# A helical minibinder on a Hint domain protein

The starting design was a helical minibinder of 83 residues, modelled against a Hedgehog/Intein (Hint) domain-containing protein from Acetobacteraceae.

Target: MAHMPSSPAEQPLGRGRIVLTRRGLCTVLAEEGNSLVLCPIHEAPALTHRADIPLTWRDELILGLKQNAVVRAIPFLKQRQAVTPQPASLSAFTLTQLRLRTHRELQVNALESDRLPFFSGRHARNRLHATHVS

Starting design: MSKKEKKRTLKKMKKLMAELISLAREYKKVSGGEREKILKKMRKKLRKLEKLFAPYFAATESAEADATFVFILKFEQFLASLQ

Structure prediction before any mutation:
Amino acid sequence: MAHMPSSPAEQPLGRGRIVLTRRGLCTVLAEEGNSLVLCPIHEAPALTHRADIPLTWRDELILGLKQNAVVRAIPFLKQRQAVTPQPASLSAFTLTQLRLRTHRELQVNALESDRLPFFSGRHARNRLHATHVS
Amino acid sequence: MSKKEKKRTLKKMKKLMAELISLAREYKKVSGGEREKILKKMRKKLRKLEKLFAPYFAATESAEADATFVFILKFEQFLASLQ
Repeated sequence: MAHMPSSPAEQPLGRGRIVLTRRGLCTVLAEEGNSLVLCPIHEAPALTHRADIPLTWRDELILGLKQNAVVRAIPFLKQRQAVTPQPASLSAFTLTQLRLRTHRELQVNALESDRLPFFSGRHARNRLHATHVS
Repeated sequence: MSKKEKKRTLKKMKKLMAELISLAREYKKVSGGEREKILKKMRKKLRKLEKLFAPYFAATESAEADATFVFILKFEQFLASLQ
């Protein structure tokens, strides 16, 4: 194999593809142009979230995660150039569970957006619950 | 979700997205109490779009679903920036 033609910018990553961001590992849920919809992956998070989907042991093995890993169905935007694709993808089973839970979270998000104008600018688009104590 | 339901839902979502774009343009042109009225309309239509989108996204993987998802999240960011 003398050549490997391709530019990362020309190839779609594919739904379920694992990427690395400043926030850590994430998976691609949707892709349009230079925009990615991502969900974060957490290993043994200190706080559970209603939108957490446990990874299968096979997913954990492929990703090099030890145990109690979850994907959190709280989608957020990133640009394609802000991620580093990994040579791994979620299993079809886990991706299906993620799509179903994202459905529920979209409905909940629509209801919650009426309660308050977004709090101060510090959490305008962050759907992950950070601890309030810090 | 049937092929017929998917087509109907996509048409409704496209109309809502066009209406949201129009409202965002109107928001930029007005001031005072009129802005608050428009903001309320945008939130309600975005919720309606999200409710239509959720089963559409769950039912199929398509370029149209991906584009709609990106639109929804970008519009949420836009609304958040107005606070």

The binder's helix 2 lay along a target helix, reaching from D114 at one end to R99 at the other. The following loop passed the target's R15, and helix 3 rested on strands carrying L29, V37 and L77. Everything said here about binding, structures and outcomes alike, comes from computational prediction and was not measured.

## Helix 2 and the neighbouring strands

Round 1 combined A54->H + A67->H. The binder's A54, in helix 2, only grazed the target's H103, L106 and Q107, while A67, in helix 3, rested on the target's E32. The modelled interface deteriorated sharply. H54 hydrogen-bonded to the target's H103 and H67 still met E32, but the binder shifted, its F57 leaving T102 and its V70 leaving E32. At least one histidine was probably too bulky for its place.

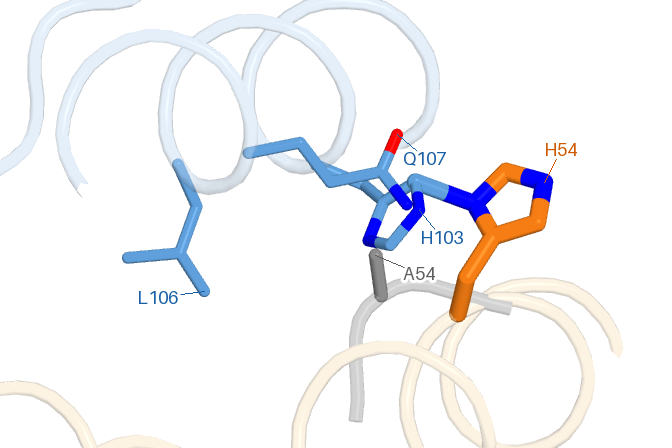
A54->H beside the target's H103, L106 and Q107, with the old side chain gray, the new one orange and target residues blue. The close-ups each come from a single predicted structure, whose polar contacts are dashed; the discussion ignores those that don't recur across predictions.

In round 2 came F57->E + A80->W. The binder's F57 lay against the target's L29, R99 and T102, with a backbone hydrogen bond to R99; A80, in helix 3, had no lasting contact. The variant ranked about level and was not kept. In a shifted pose, E57 traded the ring's packing for a salt bridge to R99 and a hydrogen bond to H103, while W80 reached the target's L116 and F119. Gains and losses may have cancelled.

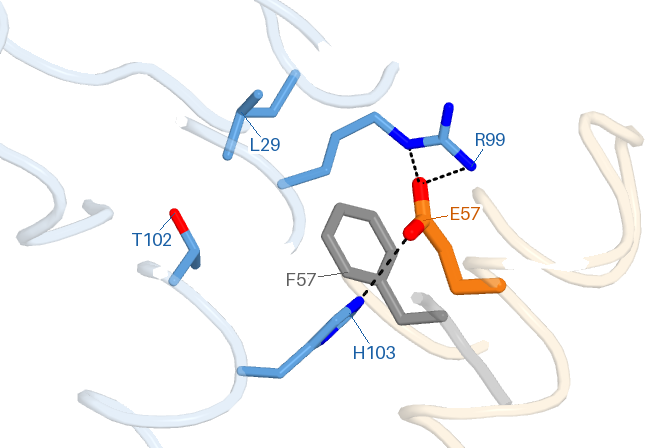
F57->E with the target's L29, R99, T102 and H103.

Round 3 tested R43->E + F69->Y. R43, in helix 2, had no steady hold on the target, whereas F69, in helix 3, sat among the target's L29, A30, V37, P75, T102 and L106. Predicted affinity was lower. E43 made no lasting contact either, and Y69 kept the other partners but lost T102 and L106. This largely nonpolar pocket may have had little room for a hydroxyl.

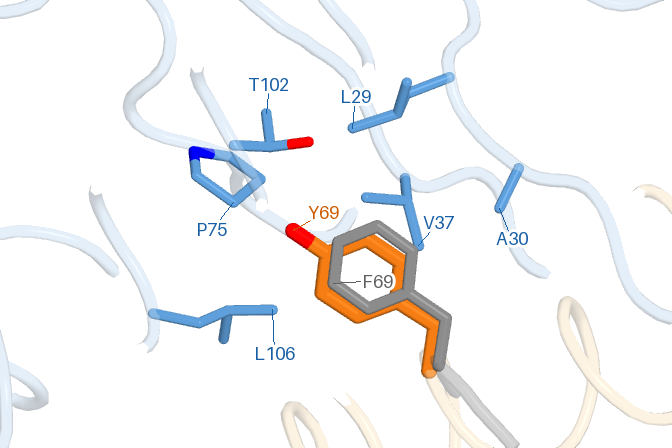
F69->Y among the target's L29, A30, V37, P75, T102 and L106.

Round 4 made R47->D + E50->Q in helix 2. R47 touched the target's A110 and formed a salt bridge with D114, and E50 brushed N109 and A110. The score hardly moved, so the starting sequence remained the working design. D47 paired with the target's R115 instead, and Q50 stayed marginal. With both charges on offer nearby, one salt bridge could apparently replace another.

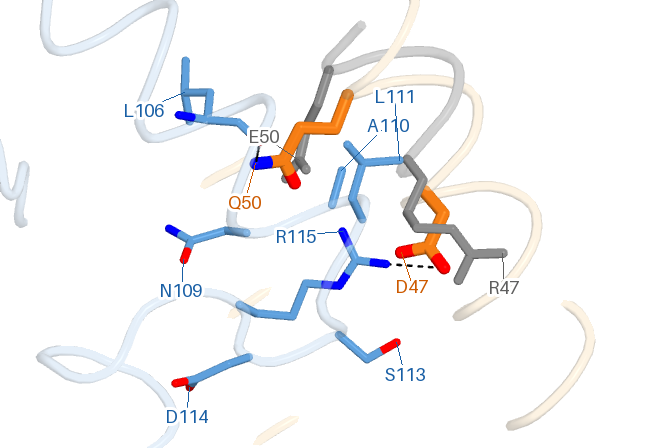
R47->D + E50->Q near the target's N109, A110, D114 and R115.

## Around the target helix and R15

Round 5 returned to F57, the ring against the target's L29, R99 and T102, with F57->N + S62->M. In the binder's loop, S62 made a backbone hydrogen bond to the target's R15. This pair ranked lower. N57 kept its backbone bond to R99 and hydrogen-bonded to H103, but the ring's packing was gone. M62 only skimmed R15, and the binder's E61 stopped packing against R15 and R99. The new polar contact seemingly could not cover those losses.

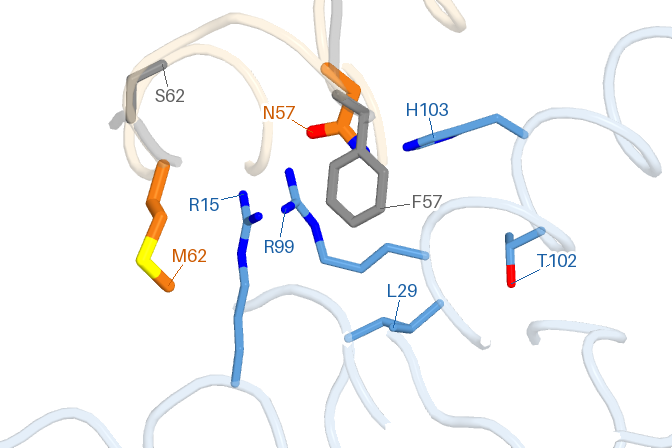
F57->N + S62->M with the target's R15, L29, R99, T102 and H103.

Round 6 placed F69->D + Q77->D in helix 3. F69 filled the pocket between the target's strands and helix, and the binder's Q77 lightly touched the target's L77. The result was far inferior by the score, and no reliable binding arrangement emerged. New contacts could not be read, but putting a carboxylate in a nonpolar pocket is a likely cause.

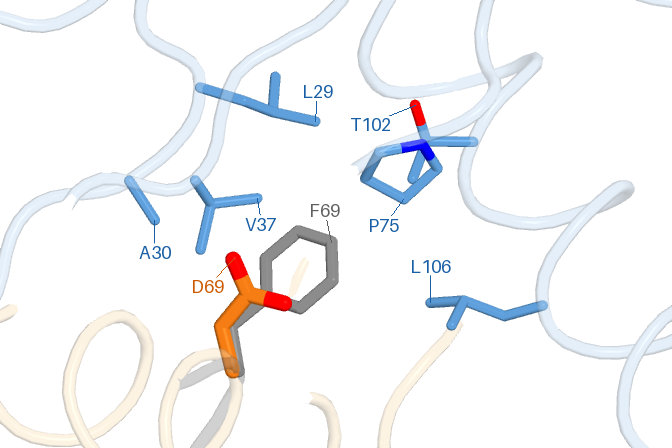
F69->D, overlaid on the working design's pose, among the target's L29, A30, V37, P75, T102 and L106.

Round 7 tried R47->A + K51->M. R47 held its salt bridge to the target's D114, and K51, a helical turn along, had no steady partner. The modelled interface improved, and this became the working design. A47 retained contact with the target's A110, M51 settled against Q107 and A110, and the binder's L73 gained F119. Added nonpolar packing plausibly outweighed the salt bridge, although the two mutations were not tested separately.

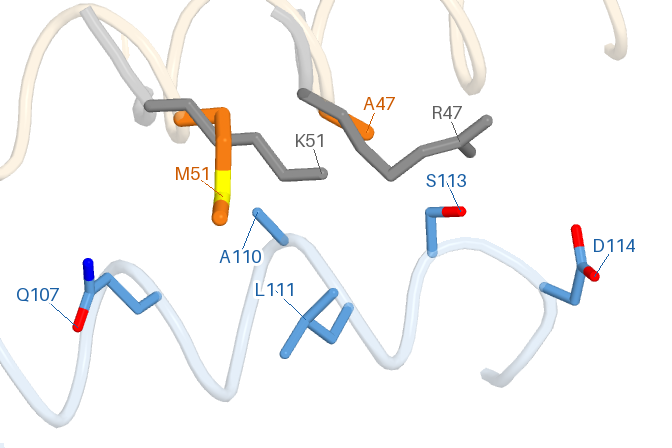
R47->A + K51->M beside the target's Q107, A110, L111, S113 and D114.

For round 8, the mutations were A58->L + E61->Q. A58, late in helix 2, touched the target's H103; E61, in the loop, lay against R15 and R99 and formed a salt bridge with R99. Predicted affinity was higher, and both mutations joined the working design. L58 covered the target's L100 and H103 and made a backbone hydrogen bond to R99, while Q61 still lay against both arginines. The binder's F57 gained L106, though its T60 lost a backbone bond to R99 and its M51 left Q107. Broader hydrophobic coverage may again have been worth more than a charge pair.

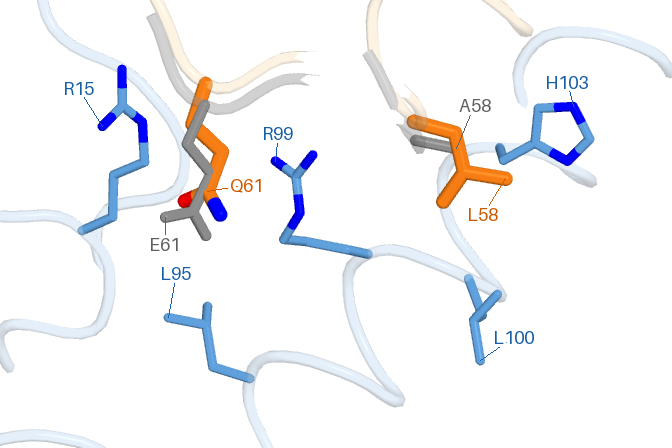
A58->L + E61->Q with the target's R15, L95, R99, L100 and H103.

## The middle of the interface and its edges

Round 9 introduced Q61->Y + F69->M. Q61 rested on the target's R15 and R99, and F69 now touched L29, A30, V37, P75 and T102. The variant ranked much lower. Y61 kept both arginines and hydrogen-bonded to R99, but M69 reached only L29 and V37, and the binder's F57 lost L106. A flexible methionine probably could not fill the pocket as a flat ring did.

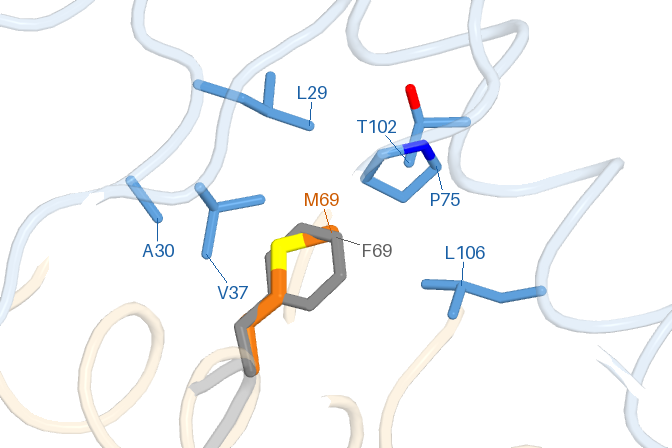
F69->M with the target's L29, A30, V37, P75, T102 and L106.

Round 10 paired K74->S + Q83->L. K74, in helix 3, leaned on the target's L77, and the terminal Q83 just reached L116. Predicted affinity was essentially unchanged, and the working design stayed. S74 scarcely touched L77, and L83 only brushed the target's F118 and R122, suggesting that both positions were peripheral.

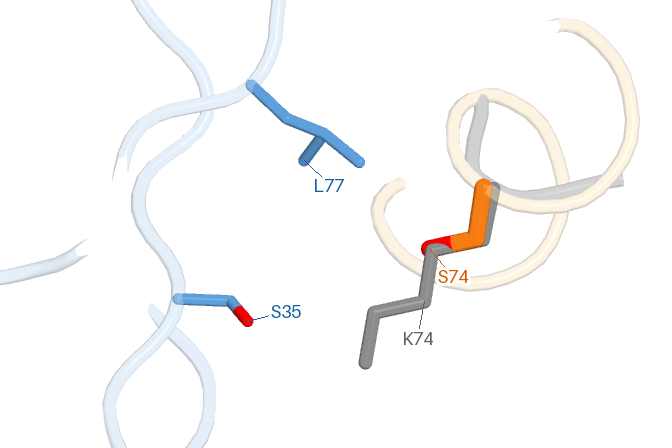
K74->S near the target's S35 and L77.

Next, round 11 made S31->K + E50->T. The binder's S31, in a loop, had no steady target contact, while E50 now hydrogen-bonded to the target's N109 and touched A110. The modelled interface came out about even, and neither mutation was carried forward. K31 found no partner, T50 exchanged the hydrogen bond for packing on L106 while keeping A110, and the binder's M51 regained Q107. As in round 4, position 50 looked tolerant.

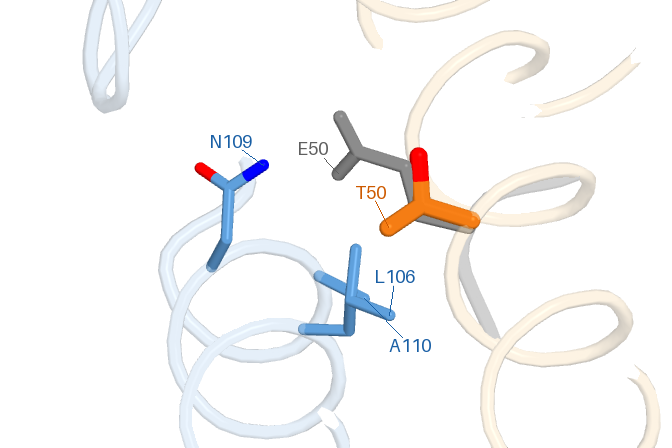
E50->T beside the target's L106, N109 and A110.

Round 12 combined F57->I + L73->K. F57 spanned the target's L29, R99, T102 and L106, and L73, in helix 3, nestled among V37, P75, F76, L77 and F119. Predicted affinity was far lower. The binder moved, and I57 kept only its backbone bond to R99. K73 hydrogen-bonded to the backbone of the target's P75 but lost F76 and F119. Either the missing ring or a charge in this greasy patch could have been responsible.

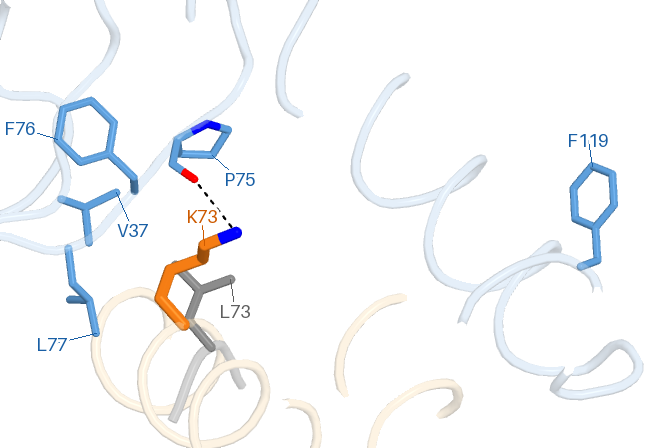
L73->K among the target's V37, P75, F76, L77 and F119.

With F57->A + S62->R, round 13 changed the same ring and a loop serine that by now only grazed the target's R15. The modelled interface deteriorated greatly. A57 kept its backbone bond and touched H103, but gave up the ring's packing, and R62 remained marginal. The binder's L58 lost its bond to R99, and Q61 its packing there. Removing the ring probably loosened this corner, and another positive charge near the target's arginines may have added to the cost.

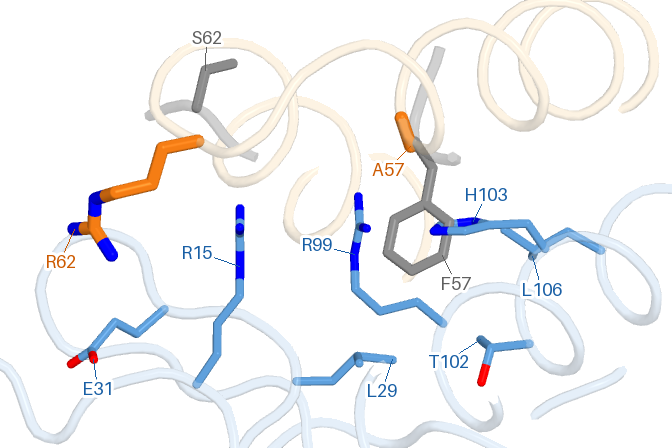
F57->A + S62->R with the target's R15, L29, E31, R99, T102, H103 and L106.

## Helix 3 beside R15

Round 14 tested A47->E + D66->E. A47 sat lightly against the target's A110 and S113. D66, early in helix 3, formed a salt bridge with the target's R15, touched A30 and E31, and hydrogen-bonded to the E31 backbone. The variant was far inferior by the score. E47 touched A110 but came close to the like-charged D114. E66 kept the salt bridge and hydrogen bond, yet no longer packed against E31. Repulsion, the longer side chain, or both may have been the cause.

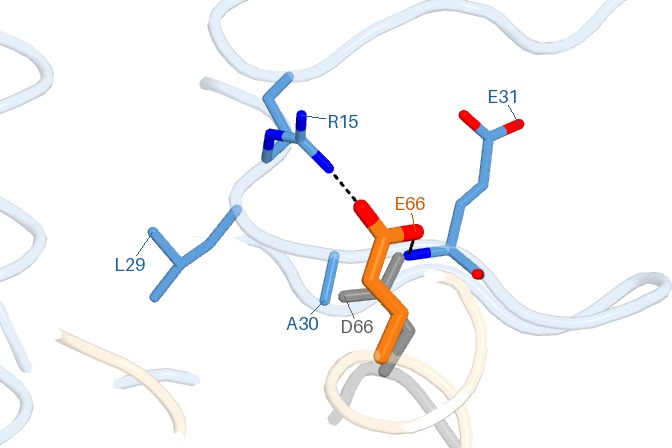
D66->E with the target's R15, L29, A30 and E31.

Round 15 used D66->E + Q77->E, changing the aspartate that linked the target's R15 and E31 along with the glutamine that skimmed its L77. This design ranked far lower. E77 remained marginal, while E66 kept the salt bridge but lost both its packing and its hydrogen bond with E31. As in round 14, the binder's F57 came off L106. The repeat suggests that glutamate was too long here, though it was never tried alone.

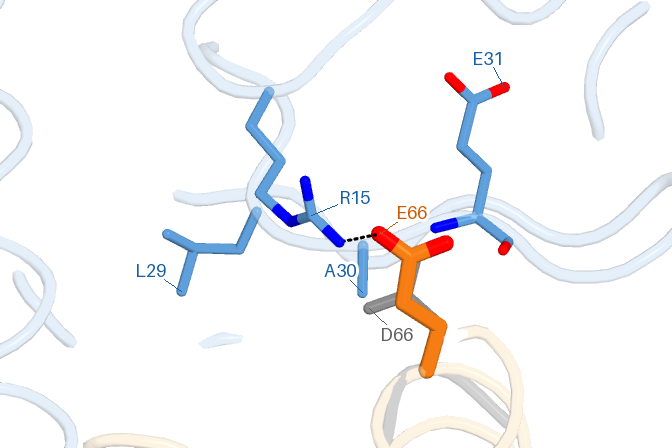
The D66->E mutation of round 15 beside the target's R15, L29, A30 and E31.

Round 16 made D66->Y + E76->W. D66 held the target's R15 and E31, while the binder's E76, further along helix 3, hydrogen-bonded to N109 and to the backbone of F119, on which it also rested. Predicted affinity was much lower, and the binder could not be placed with confidence. Swapping two hydrogen-bonding acids for bulky rings probably removed anchors and crowded the surface, but their shares cannot be separated.

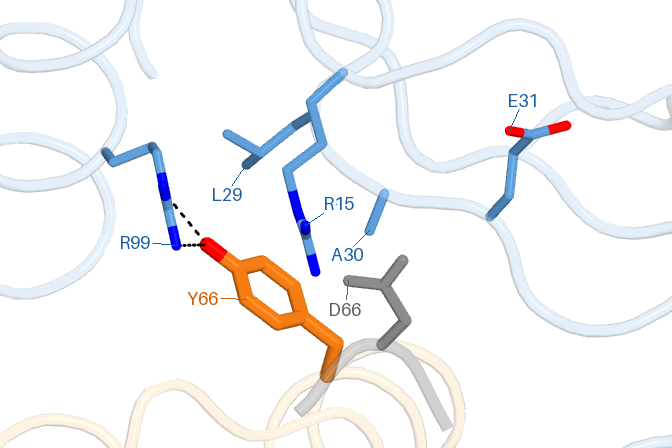
D66->Y with the target's R15, L29, A30, E31 and R99.

## What this surface wants

The best design overall was the one from round 8, carrying R47->A + K51->M + A58->L + E61->Q. It ranked far higher than the start, with a confidently predicted interface.

Final design: MSKKEKKRTLKKMKKLMAELISLAREYKKVSGGEREKILKKMRKKLAKLEMLFAPYFLATQSAEADATFVFILKFEQFLASLQ

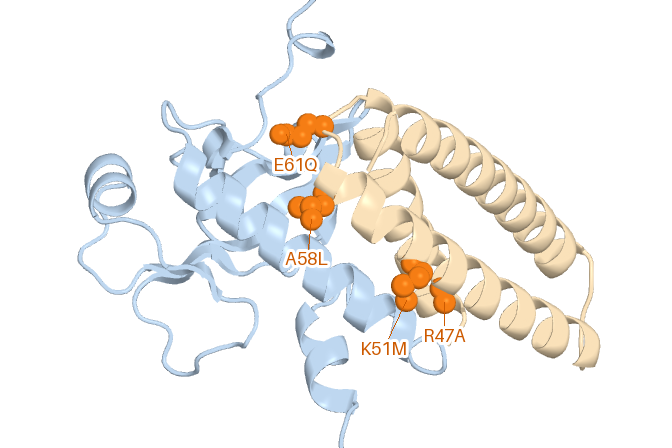
The final complex, with the target pale blue, the binder pale orange and the side chains that differ from the start as orange spheres.

Every round changed two residues, so preferences at single positions are inferences. The predictions favor a hydrophobic centre on the binder: phenylalanine at 69 in the pocket by the target's L29, V37 and P75, leucine at 73 against its F76 and F119, and phenylalanine at 57 across its R99 and T102. Among replacements for F57, only glutamate broke even, and it came with W80. The predictions also favor extending nonpolar cover along the target helix, with the binder's M51 by A110 and L111 and its L58 over L100 and H103, accompanied by a small A47 and a neutral Q61.

Among the binder's polar residues, they favor the short aspartate at 66, joining the target's R15 to the E31 backbone, and more tentatively glutamate at 76. Binder positions 31, 50, 74 and 83 tolerated the changes tried. The predictions argue against charged side chains at 69 or 73, other shapes in place of F69, longer residues at 66, and histidines at 54 and 67 together. New hydrogen bonds generally did not make up for lost packing.